# Replacements in a Nanobody Interface with MinC

The target is the probable septum site-determining protein MinC from Acidihalobacter.

Target sequence, numbered sequentially from 1: MSAPAHDRTGAAPAFELKGSRFTLSVLNLRSTDLNAIGAQLAATVAQAPGFLAQAPVVLEPATGLDTAMLDLTALADLLRTHGLIPVGLRGGDDALRQRAQTSRLALLGEGGMPAQNAPASTTAPAPASTPASAPVAASRAAVRVQDRPVRSGQQVYAAGGDLVVLGAVSAGAEVIADGSIHVYGALRGRALAGARGDESAHIFCQAMEAELLSIAGCYRLFEEADPTLHGHTAHVHLNDDRLLVDAL

Starting nanobody sequence, numbered the same way: QVQLVESGGRLVQTGGSLRLSCAASGDTFSRYDMGWFRQAPGKEREFVAAIYALTSFAYYADSVAGRFTISRDNAKNTVALQMNSLKPEDTAIYYCAARPGGRRGGEFAYWGQGTQVTVSS

Backbone model:
Amino acid sequence: MSAPAHDRTGAAPAFELKGSRFTLSVLNLRSTDLNAIGAQLAATVAQAPGFLAQAPVVLEPATGLDTAMLDLTALADLLRTHGLIPVGLRGGDDALRQRAQTSRLALLGEGGMPAQNAPASTTAPAPASTPASAPVAASRAAVRVQDRPVRSGQQVYAAGGDLVVLGAVSAGAEVIADGSIHVYGALRGRALAGARGDESAHIFCQAMEAELLSIAGCYRLFEEADPTLHGHTAHVHLNDDRLLVDAL
Amino acid sequence: QVQLVESGGRLVQTGGSLRLSCAASGDTFSRYDMGWFRQAPGKEREFVAAIYALTSFAYYADSVAGRFTISRDNAKNTVALQMNSLKPEDTAIYYCAARPGGRRGGEFAYWGQGTQVTVSS
Repeated sequence: MSAPAHDRTGAAPAFELKGSRFTLSVLNLRSTDLNAIGAQLAATVAQAPGFLAQAPVVLEPATGLDTAMLDLTALADLLRTHGLIPVGLRGGDDALRQRAQTSRLALLGEGGMPAQNAPASTTAPAPASTPASAPVAASRAAVRVQDRPVRSGQQVYAAGGDLVVLGAVSAGAEVIADGSIHVYGALRGRALAGARGDESAHIFCQAMEAELLSIAGCYRLFEEADPTLHGHTAHVHLNDDRLLVDAL
Repeated sequence: QVQLVESGGRLVQTGGSLRLSCAASGDTFSRYDMGWFRQAPGKEREFVAAIYALTSFAYYADSVAGRFTISRDNAKNTVALQMNSLKPEDTAIYYCAARPGGRRGGEFAYWGQGTQVTVSS
């Protein structure tokens, strides 16, 4: 009898399954009255047209809400009528969760987020003494801490994770990470977060004086100082292929 | 809007070295991220290496890290791939690729016709 079908006979895979994180809006249900929900949705959309268009939402019944008579299909259709996309259910009793599957809603954690302590592989090197007999790769991206200033001509690269710089990044220096970058000091040189394509990466610095900022290959050059940003604490992130720099 | 022409592919022995070159023309080369990809027969095209348009940062697929080096010369509008310690599994057609750097980062959109590298045992 042949082995399980793990031989791929030259065909390219149709897909790759990866885990990722997304920030989703949670709609906390305090009522099962669809007329009341609809009226509130209409008012909310009217006050901020476009901000909620095609927004994914997770439904979460408030603690103690009686959902026995809640028509999830009708609720989902009502949300879609207002431009929201119901993607999942968080919480709820077993009966509601079973009905959620019929309504094409993903089932999320059952209250207090369960898998937080599905340990992201031990983060601390606390048992660093365990030899190489454990082939457990860290399932969580490592954080590299640079505890000295990064000087002109130097490059610091945090492969596979985030970079924390405890000091300044001089003009002519580069700090690079596959994840996010935190500069506890003046950022005068260049910072490249998400360097291998992670668009969810961020850059934080105590004093924004950078020559170049990049997230996932989207660059912004600072040929002249921007007085609204220069020297300020800043948060840098990517939104719709635009690199945004917010003074804090 | 940029045209890419690879050169330097040939037959080499296992453990040997080879340098590929890619000449770019048409548009402003210095504004493009440059990369190398490869495709073995019957396999998907896979990433090999890339180098950013405006920095010295280069990054590599795990399978070639430490053996291959990508470099660019903006004065000559070329990108090169130095391949050392070649293995039979490095046999493939190697493609030079480009994408605009900056605000419209994304997939590599411009491709050369490829150059064949064959590593004999």

The structures described here are computed, and so is every effect on binding, which is judged from how a structure prediction model scores the interface; nothing has been measured.

## CDR2 and CDR3 against the target's strands

Our model suggests that Thr55→Ser + Gly105→Leu enhances recognition of the target. The predicted gain is plain, and this mutant becomes the current lead. In the starting nanobody, Thr55 in CDR2 rests against Leu192 of the target, while Gly105 in CDR3 has no steady contact. After the replacements, Ser55 hydrogen-bonds to the target's Glu174. Leu105 covers the target's Arg196, Gly197, Ala216 and Gly217, and its backbone pairs with that of Ala216. The pose shifts, and the backbone of the binder's Arg103 gains a hydrogen bond to that of the target's Gly217. Leucine probably helps by offering a nonpolar surface that glycine lacks, but the two replacements are not tested apart.

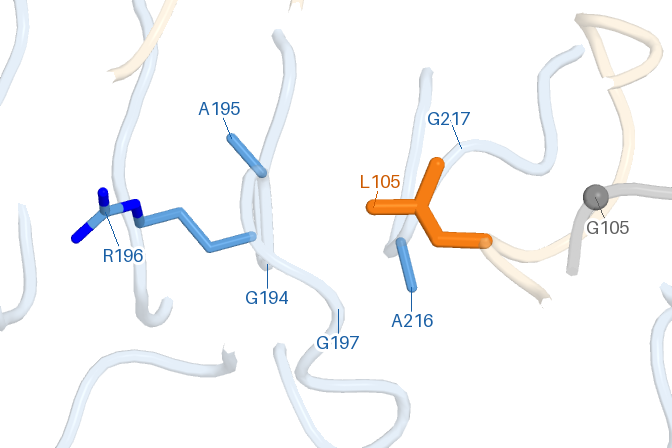
Close-up of Gly105→Leu near the target's Gly194 to Gly197, Ala216 and Gly217, with the old side chain in gray, the new one in orange and target residues in blue. Dashes in these pictures mark polar contacts in a single prediction; the text counts only contacts that most of the models share.

Model says Leu54→Ile + Gly101→Ser strengthens the interface with the target. The predicted improvement is again plain, and the mutant is carried forward as the current lead. Leu54, in CDR2, makes a backbone hydrogen bond to the target's Arg190 and lies against Tyr219. Ile54 keeps both contacts and adds Leu212 of the target. In CDR3, residue 101 only grazes the target's Tyr219, whether it is glycine or serine. The pose shifts, and the backbone bond between the binder's Arg103 and the target's Gly217 disappears. The added nonpolar contact at Leu212 may contribute, but these small changes do not fully explain the result.

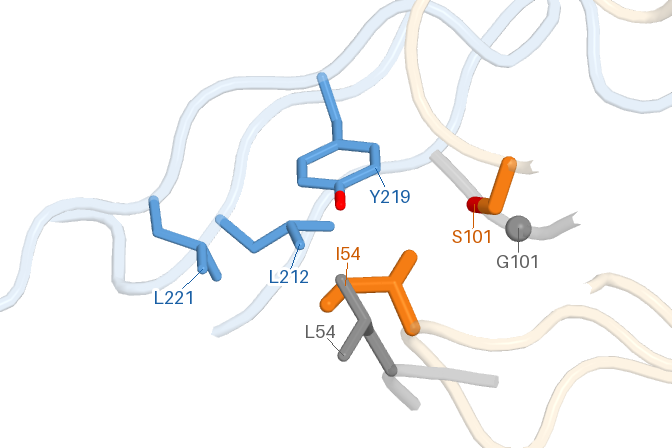
Close-up of Leu54→Ile and Gly101→Ser beside the target's Leu212, Tyr219 and Leu221.

Variant Ile54→Phe + Gly102→Pro, scored against the target: a predicted loss in affinity, plain in size. The current lead stays as it was. Phe54 still lies against the target's Leu212 and Tyr219, but the backbone hydrogen bond to Arg190 is gone. Gly102, in CDR3, lightly touches the target's Gly217, Cys218 and Tyr219; Pro102 instead rests firmly on Tyr219. Meanwhile the pose shifts, and the binder's Leu105 gives up its packing on the target's Arg196 and its backbone bond with Ala216. The extra bulk at the two positions may be hard to accommodate without disturbing neighboring contacts, though the pair cannot be separated.

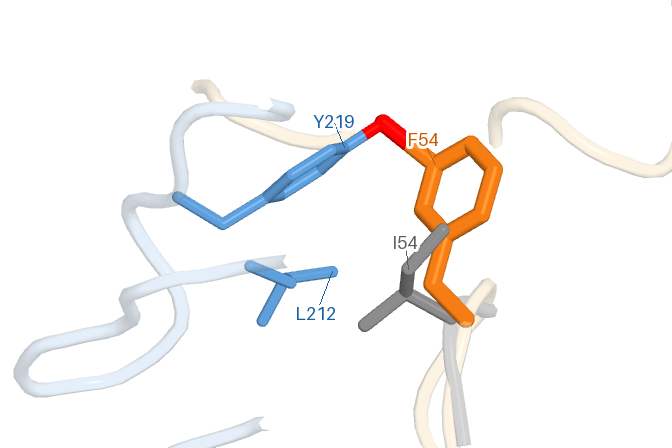
Close-up of Ile54→Phe beside the target's Leu212 and Tyr219.

The binder is altered by Phe57→Ala + Ser101→Met. Its computed grip on the target is thereby loosened, and by a large margin, so the current lead is retained. Phe57, in CDR2, sits against the target's Tyr157, Ile176 and Ala195, while Ser101 only brushes Tyr219. The mutant has no reliably predicted placement, so its new contacts cannot be described. Alanine is probably too small to replace the broad aromatic surface of Phe57, but methionine at 101 may also contribute.

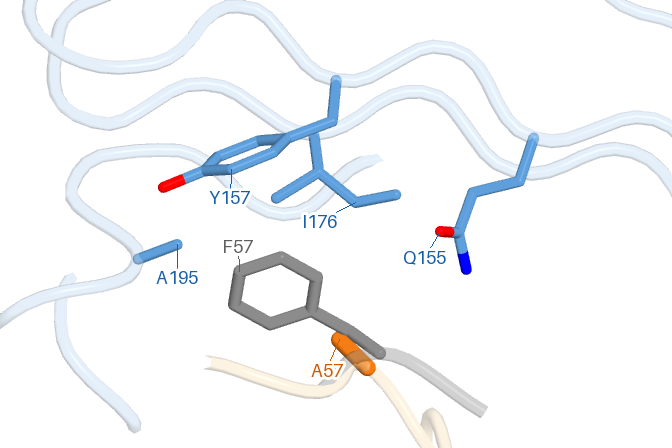
Close-up of Phe57→Ala, with the target's Gln155, Tyr157, Ile176 and Ala195.

## The CDR3 glycine and its surroundings

The thing to know about Gly102→Val is that it weakens the predicted interaction with the target, and severely. The current lead does not change. Gly102 makes light contact with the target's Gly217, Cys218 and Tyr219, whereas Val102 keeps only a light touch on Tyr219. The pose shifts, and the binder's Leu105 loses its packing on the target's Arg196. Here a single replacement is responsible. The likely problem is size, since valine adds bulk where glycine has no side chain, although the listed contact losses look modest for so large a drop.

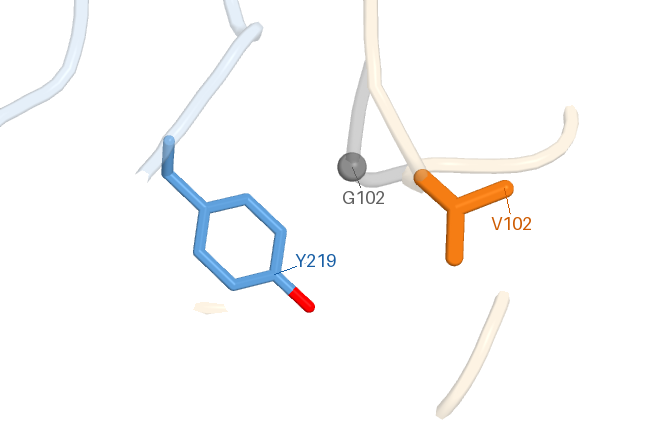
Close-up of Gly102→Val beside the target's Tyr219.

From what the model says, Ser55→Glu + Arg103→Tyr likely diminishes binding, with a large predicted drop. The current lead stands. Ser55, in CDR2, lies lightly against the target's Glu174, Arg190 and Leu192 in the pose used for this comparison. Glu55 forms a salt bridge with Arg190, but it also brings a second negative charge close to Glu174. In CDR3, residue 103 grazes the target's Gly217 and Cys218 both before and after. The pose shifts, and the binder's Ser56 loses its hydrogen bond to the target's Gln155. Repulsion from Glu174 may outweigh the new salt bridge, but the replacement at 103 leaves this unsettled.

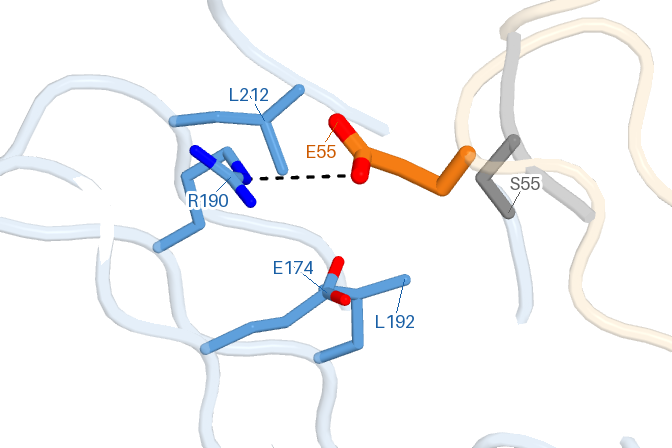
Close-up of Ser55→Glu among the target's Glu174, Arg190, Leu192 and Leu212.

Our model suggests that Gly102→Thr + Phe108→Leu hinders recognition of the target. The predicted loss is plain, and the current lead is kept. Thr102 grazes the target's Gly217 and Tyr219, much as Gly102 does, though without Cys218. Residue 108, near the end of CDR3, has no steady target contact as either phenylalanine or leucine. The binder nevertheless adopts a different pose. Threonine's added size may matter at 102, but the local contacts do not explain the result, and the two replacements remain entangled.

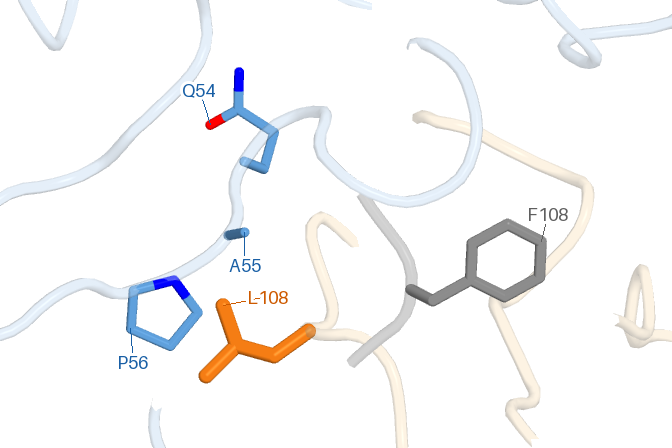
Close-up of Phe108→Leu, with the target's Gln54, Ala55 and Pro56 drawn.

## The CDR2 tyrosines

Model says Tyr52→Asp + Tyr59→Thr weakens the interface with the target. The predicted loss is large, and the current lead remains in place. Tyr52 rests on the target's Leu192, and its side chain hydrogen-bonds to the backbone of Ala195. Tyr59 lies against the target's Arg196. With both replaced, the model finds no dependable pose, so nothing can be said about contacts made by Asp52 or Thr59. A plausible reason is the loss of two large aromatic side chains, but the mutant does not show which matters more.

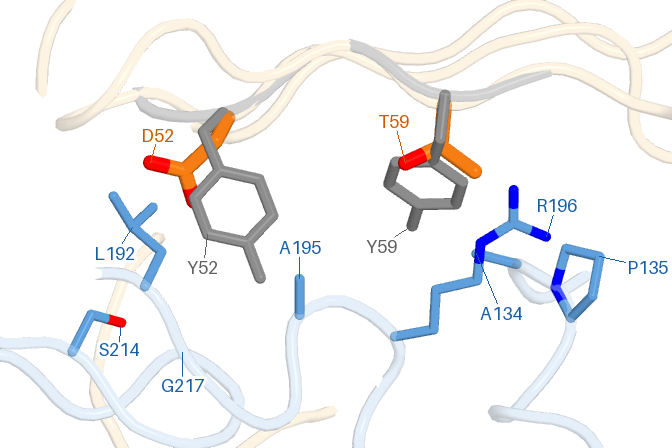
Close-up of Tyr52→Asp and Tyr59→Thr near target residues including Leu192, Ala195, Arg196 and Gly217.

Variant Tyr52→Phe, scored against the target: a predicted loss in affinity, plain in size. The current lead is unchanged. Phe52 still rests on the target's Leu192, but the side-chain hydrogen bond to the backbone of Ala195 is gone, and the pose shifts. Because phenylalanine keeps the aromatic ring and lacks only tyrosine's hydroxyl, the result suggests that this polar group is useful here.

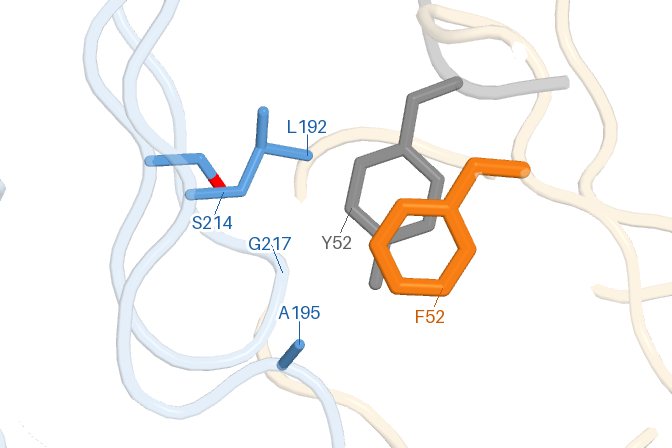
Close-up of Tyr52→Phe beside the target's Leu192, Ala195, Ser214 and Gly217.

## The end of CDR3 and the center of CDR2

The binder is altered by Phe108→Tyr. Its computed grip on the target is thereby tightened, by a plain margin, and this mutant becomes the current lead. Neither Phe108 nor Tyr108 makes steady contact with the target, although the pose shifts. Tyrosine adds a polar hydroxyl to the aromatic ring, but the contacts do not show how this would help. The effect may be indirect.

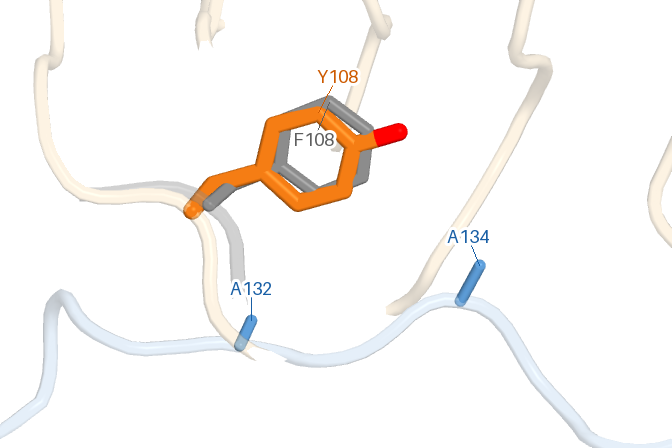
Close-up of Phe108→Tyr, with the target's Ala132 and Ala134 drawn.

The thing to know about Ser55→Arg is that it weakens the predicted interaction with the target, again by a large margin. The current lead is not replaced. Ser55 hydrogen-bonds to the target's Glu174; with arginine there, no trustworthy pose emerges. Opposite charges might seem to favor an arginine near Glu174, but this side chain is much larger than serine and shares its positive charge with the target's nearby Arg190. Either feature could account for the loss.

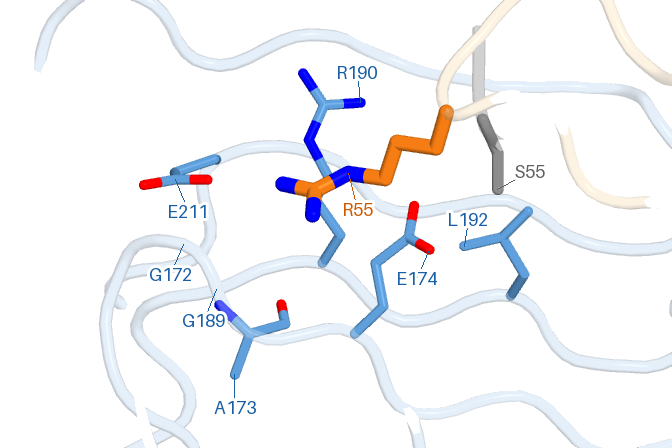
Close-up of Ser55→Arg near target residues including Glu174, Arg190, Leu192 and Glu211.

From what the model says, Ile54→Gly + Phe57→Glu likely diminishes binding, and the predicted loss is large. The current lead holds. Ile54 packs against the target's Leu212 and Tyr219 and makes a backbone hydrogen bond to Arg190, while Phe57 covers Tyr157, Ile176 and Ala195. The mutant's placement is too uncertain to reveal any replacement contacts. Both changes remove a nonpolar side chain from a largely nonpolar contact area, which probably hurts, but their shares cannot be divided.

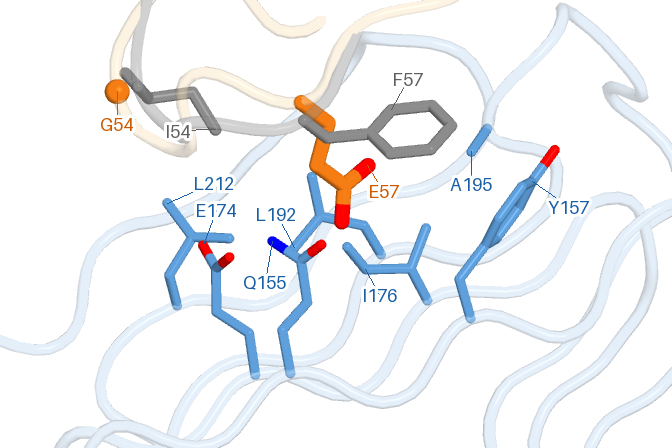
Close-up of Ile54→Gly and Phe57→Glu near target residues including Tyr157, Ile176, Ala195 and Leu212.

## Around the target's Arg196

Our model suggests that Tyr59→Ala + Leu105→Thr hinders recognition of the target, with a large predicted loss. The current lead is retained. Tyr59 packs against the target's Arg196 from CDR2. Leu105 reaches the same residue from CDR3, also covers Gly197, Ala216 and Gly217, and forms a backbone bond with Ala216. No firm pose is predicted for the mutant. Smaller side chains at both positions probably leave this area poorly covered, though the individual effects are unknown.

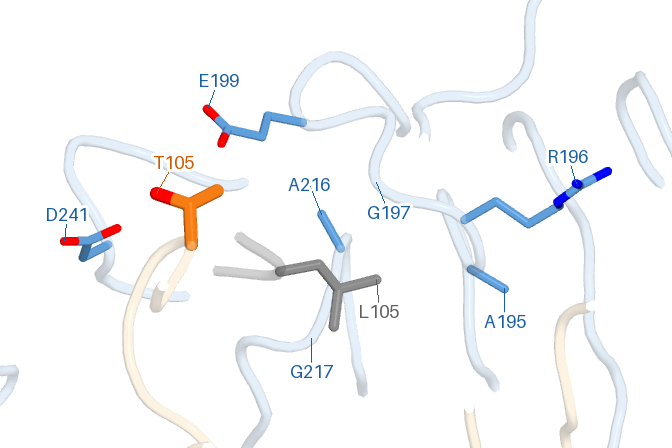
Close-up of Leu105→Thr near target residues including Arg196, Gly197, Ala216 and Gly217.

Model says Arg104→Lys + Leu105→Pro weakens the interface with the target. The predicted loss is large, and the current lead stays. Arg104, in CDR3, packs against the target's Glu199 and Asp241 and forms salt bridges with both. Lys104 only packs against Asp241. Pro105 rests on the target's Cys218, giving up Leu105's broader contacts and its backbone bond with Ala216. As the pose shifts, the binder's Tyr52 gains contact with the target's Gly217, and the binder's Asp62 forms a salt bridge with Arg196, yet these gains do not rescue the score. Lysine keeps the positive charge, so charge alone may not be enough at 104, but proline at 105 confounds that reading.

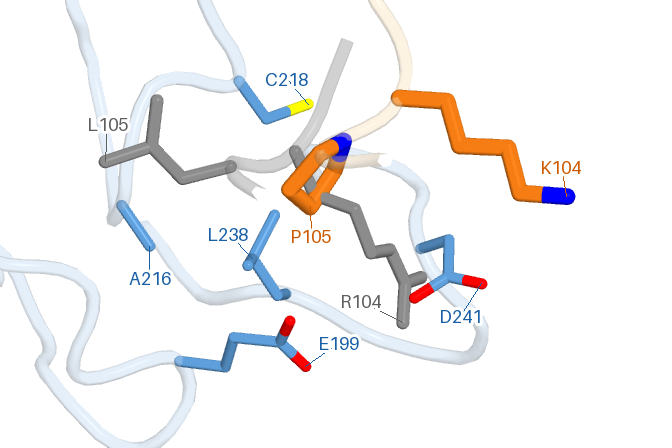
Close-up of Arg104→Lys and Leu105→Pro beside the target's Glu199, Ala216, Cys218, Leu238 and Asp241.

Variant Tyr52→Glu + Ser55→Val, scored against the target: a large predicted loss in affinity. The current lead is kept. Tyr52 packs against the target's Leu192 and Ala195 and hydrogen-bonds to the backbone of Ala195; Ser55 hydrogen-bonds to Glu174. The mutant yields no pose firm enough to interpret. Glutamate lacks tyrosine's aromatic ring, and valine's side chain cannot hydrogen-bond, so both original roles are probably compromised.

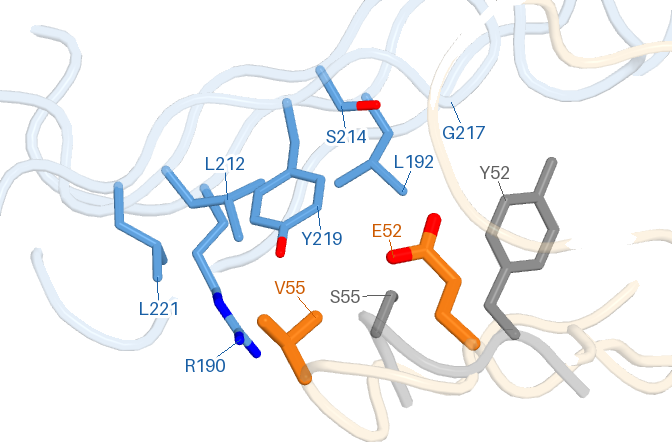
Close-up of Tyr52→Glu and Ser55→Val near target residues including Arg190, Leu192, Leu212 and Tyr219.

## The complete interface

The best design overall is the mutant completed by Phe108→Tyr. It also carries Leu54→Ile, Thr55→Ser, Gly101→Ser and Gly105→Leu, and its predicted improvement over the starting nanobody is large.

Final nanobody sequence: QVQLVESGGRLVQTGGSLRLSCAASGDTFSRYDMGWFRQAPGKEREFVAAIYAISSFAYYADSVAGRFTISRDNAKNTVALQMNSLKPEDTAIYYCAARPSGRRLGEYAYWGQGTQVTVSS

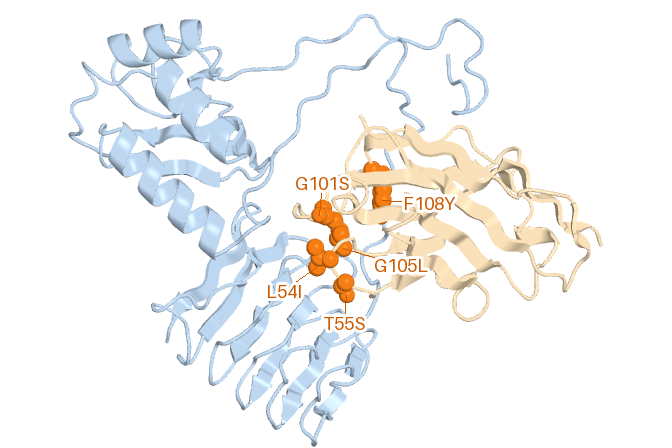
The whole final complex, with the target in pale blue, the binder in pale orange and the side chains that differ from the start as orange spheres.

## What this target asks of a binder

The predictions favor a CDR2 that combines aromatic, nonpolar and small polar side chains. Position 52 favors tyrosine: phenylalanine alone loses ground, which points to the hydroxyl as well as the ring. Position 54 suits isoleucine, set against the target's Leu212 and Tyr219; phenylalanine and glycine both fare worse, though only in paired mutants. Position 55 favors serine near Glu174. Arginine fails there alone, while glutamate and valine fail in combinations. Phenylalanine at 57 and tyrosine at 59 appear to provide valuable aromatic surface, but their replacements are never tested alone. Ser56 contributes a hydrogen bond to the target's Gln155 and is itself untested.

In CDR3, glycine is favored at 102, where valine alone is strongly unfavorable and proline and threonine also accompany losses. Leucine at 105 covers the surface around the target's Arg196 and Ala216, while arginine at 104 pairs with the acidic Glu199 and Asp241; the evidence for keeping each comes from paired changes. Tyrosine is preferred to phenylalanine at 108 for reasons the contacts leave open. The predictions therefore advise against bulk at 102, charged or large side chains at 55, and loss of the aromatic groups in CDR2.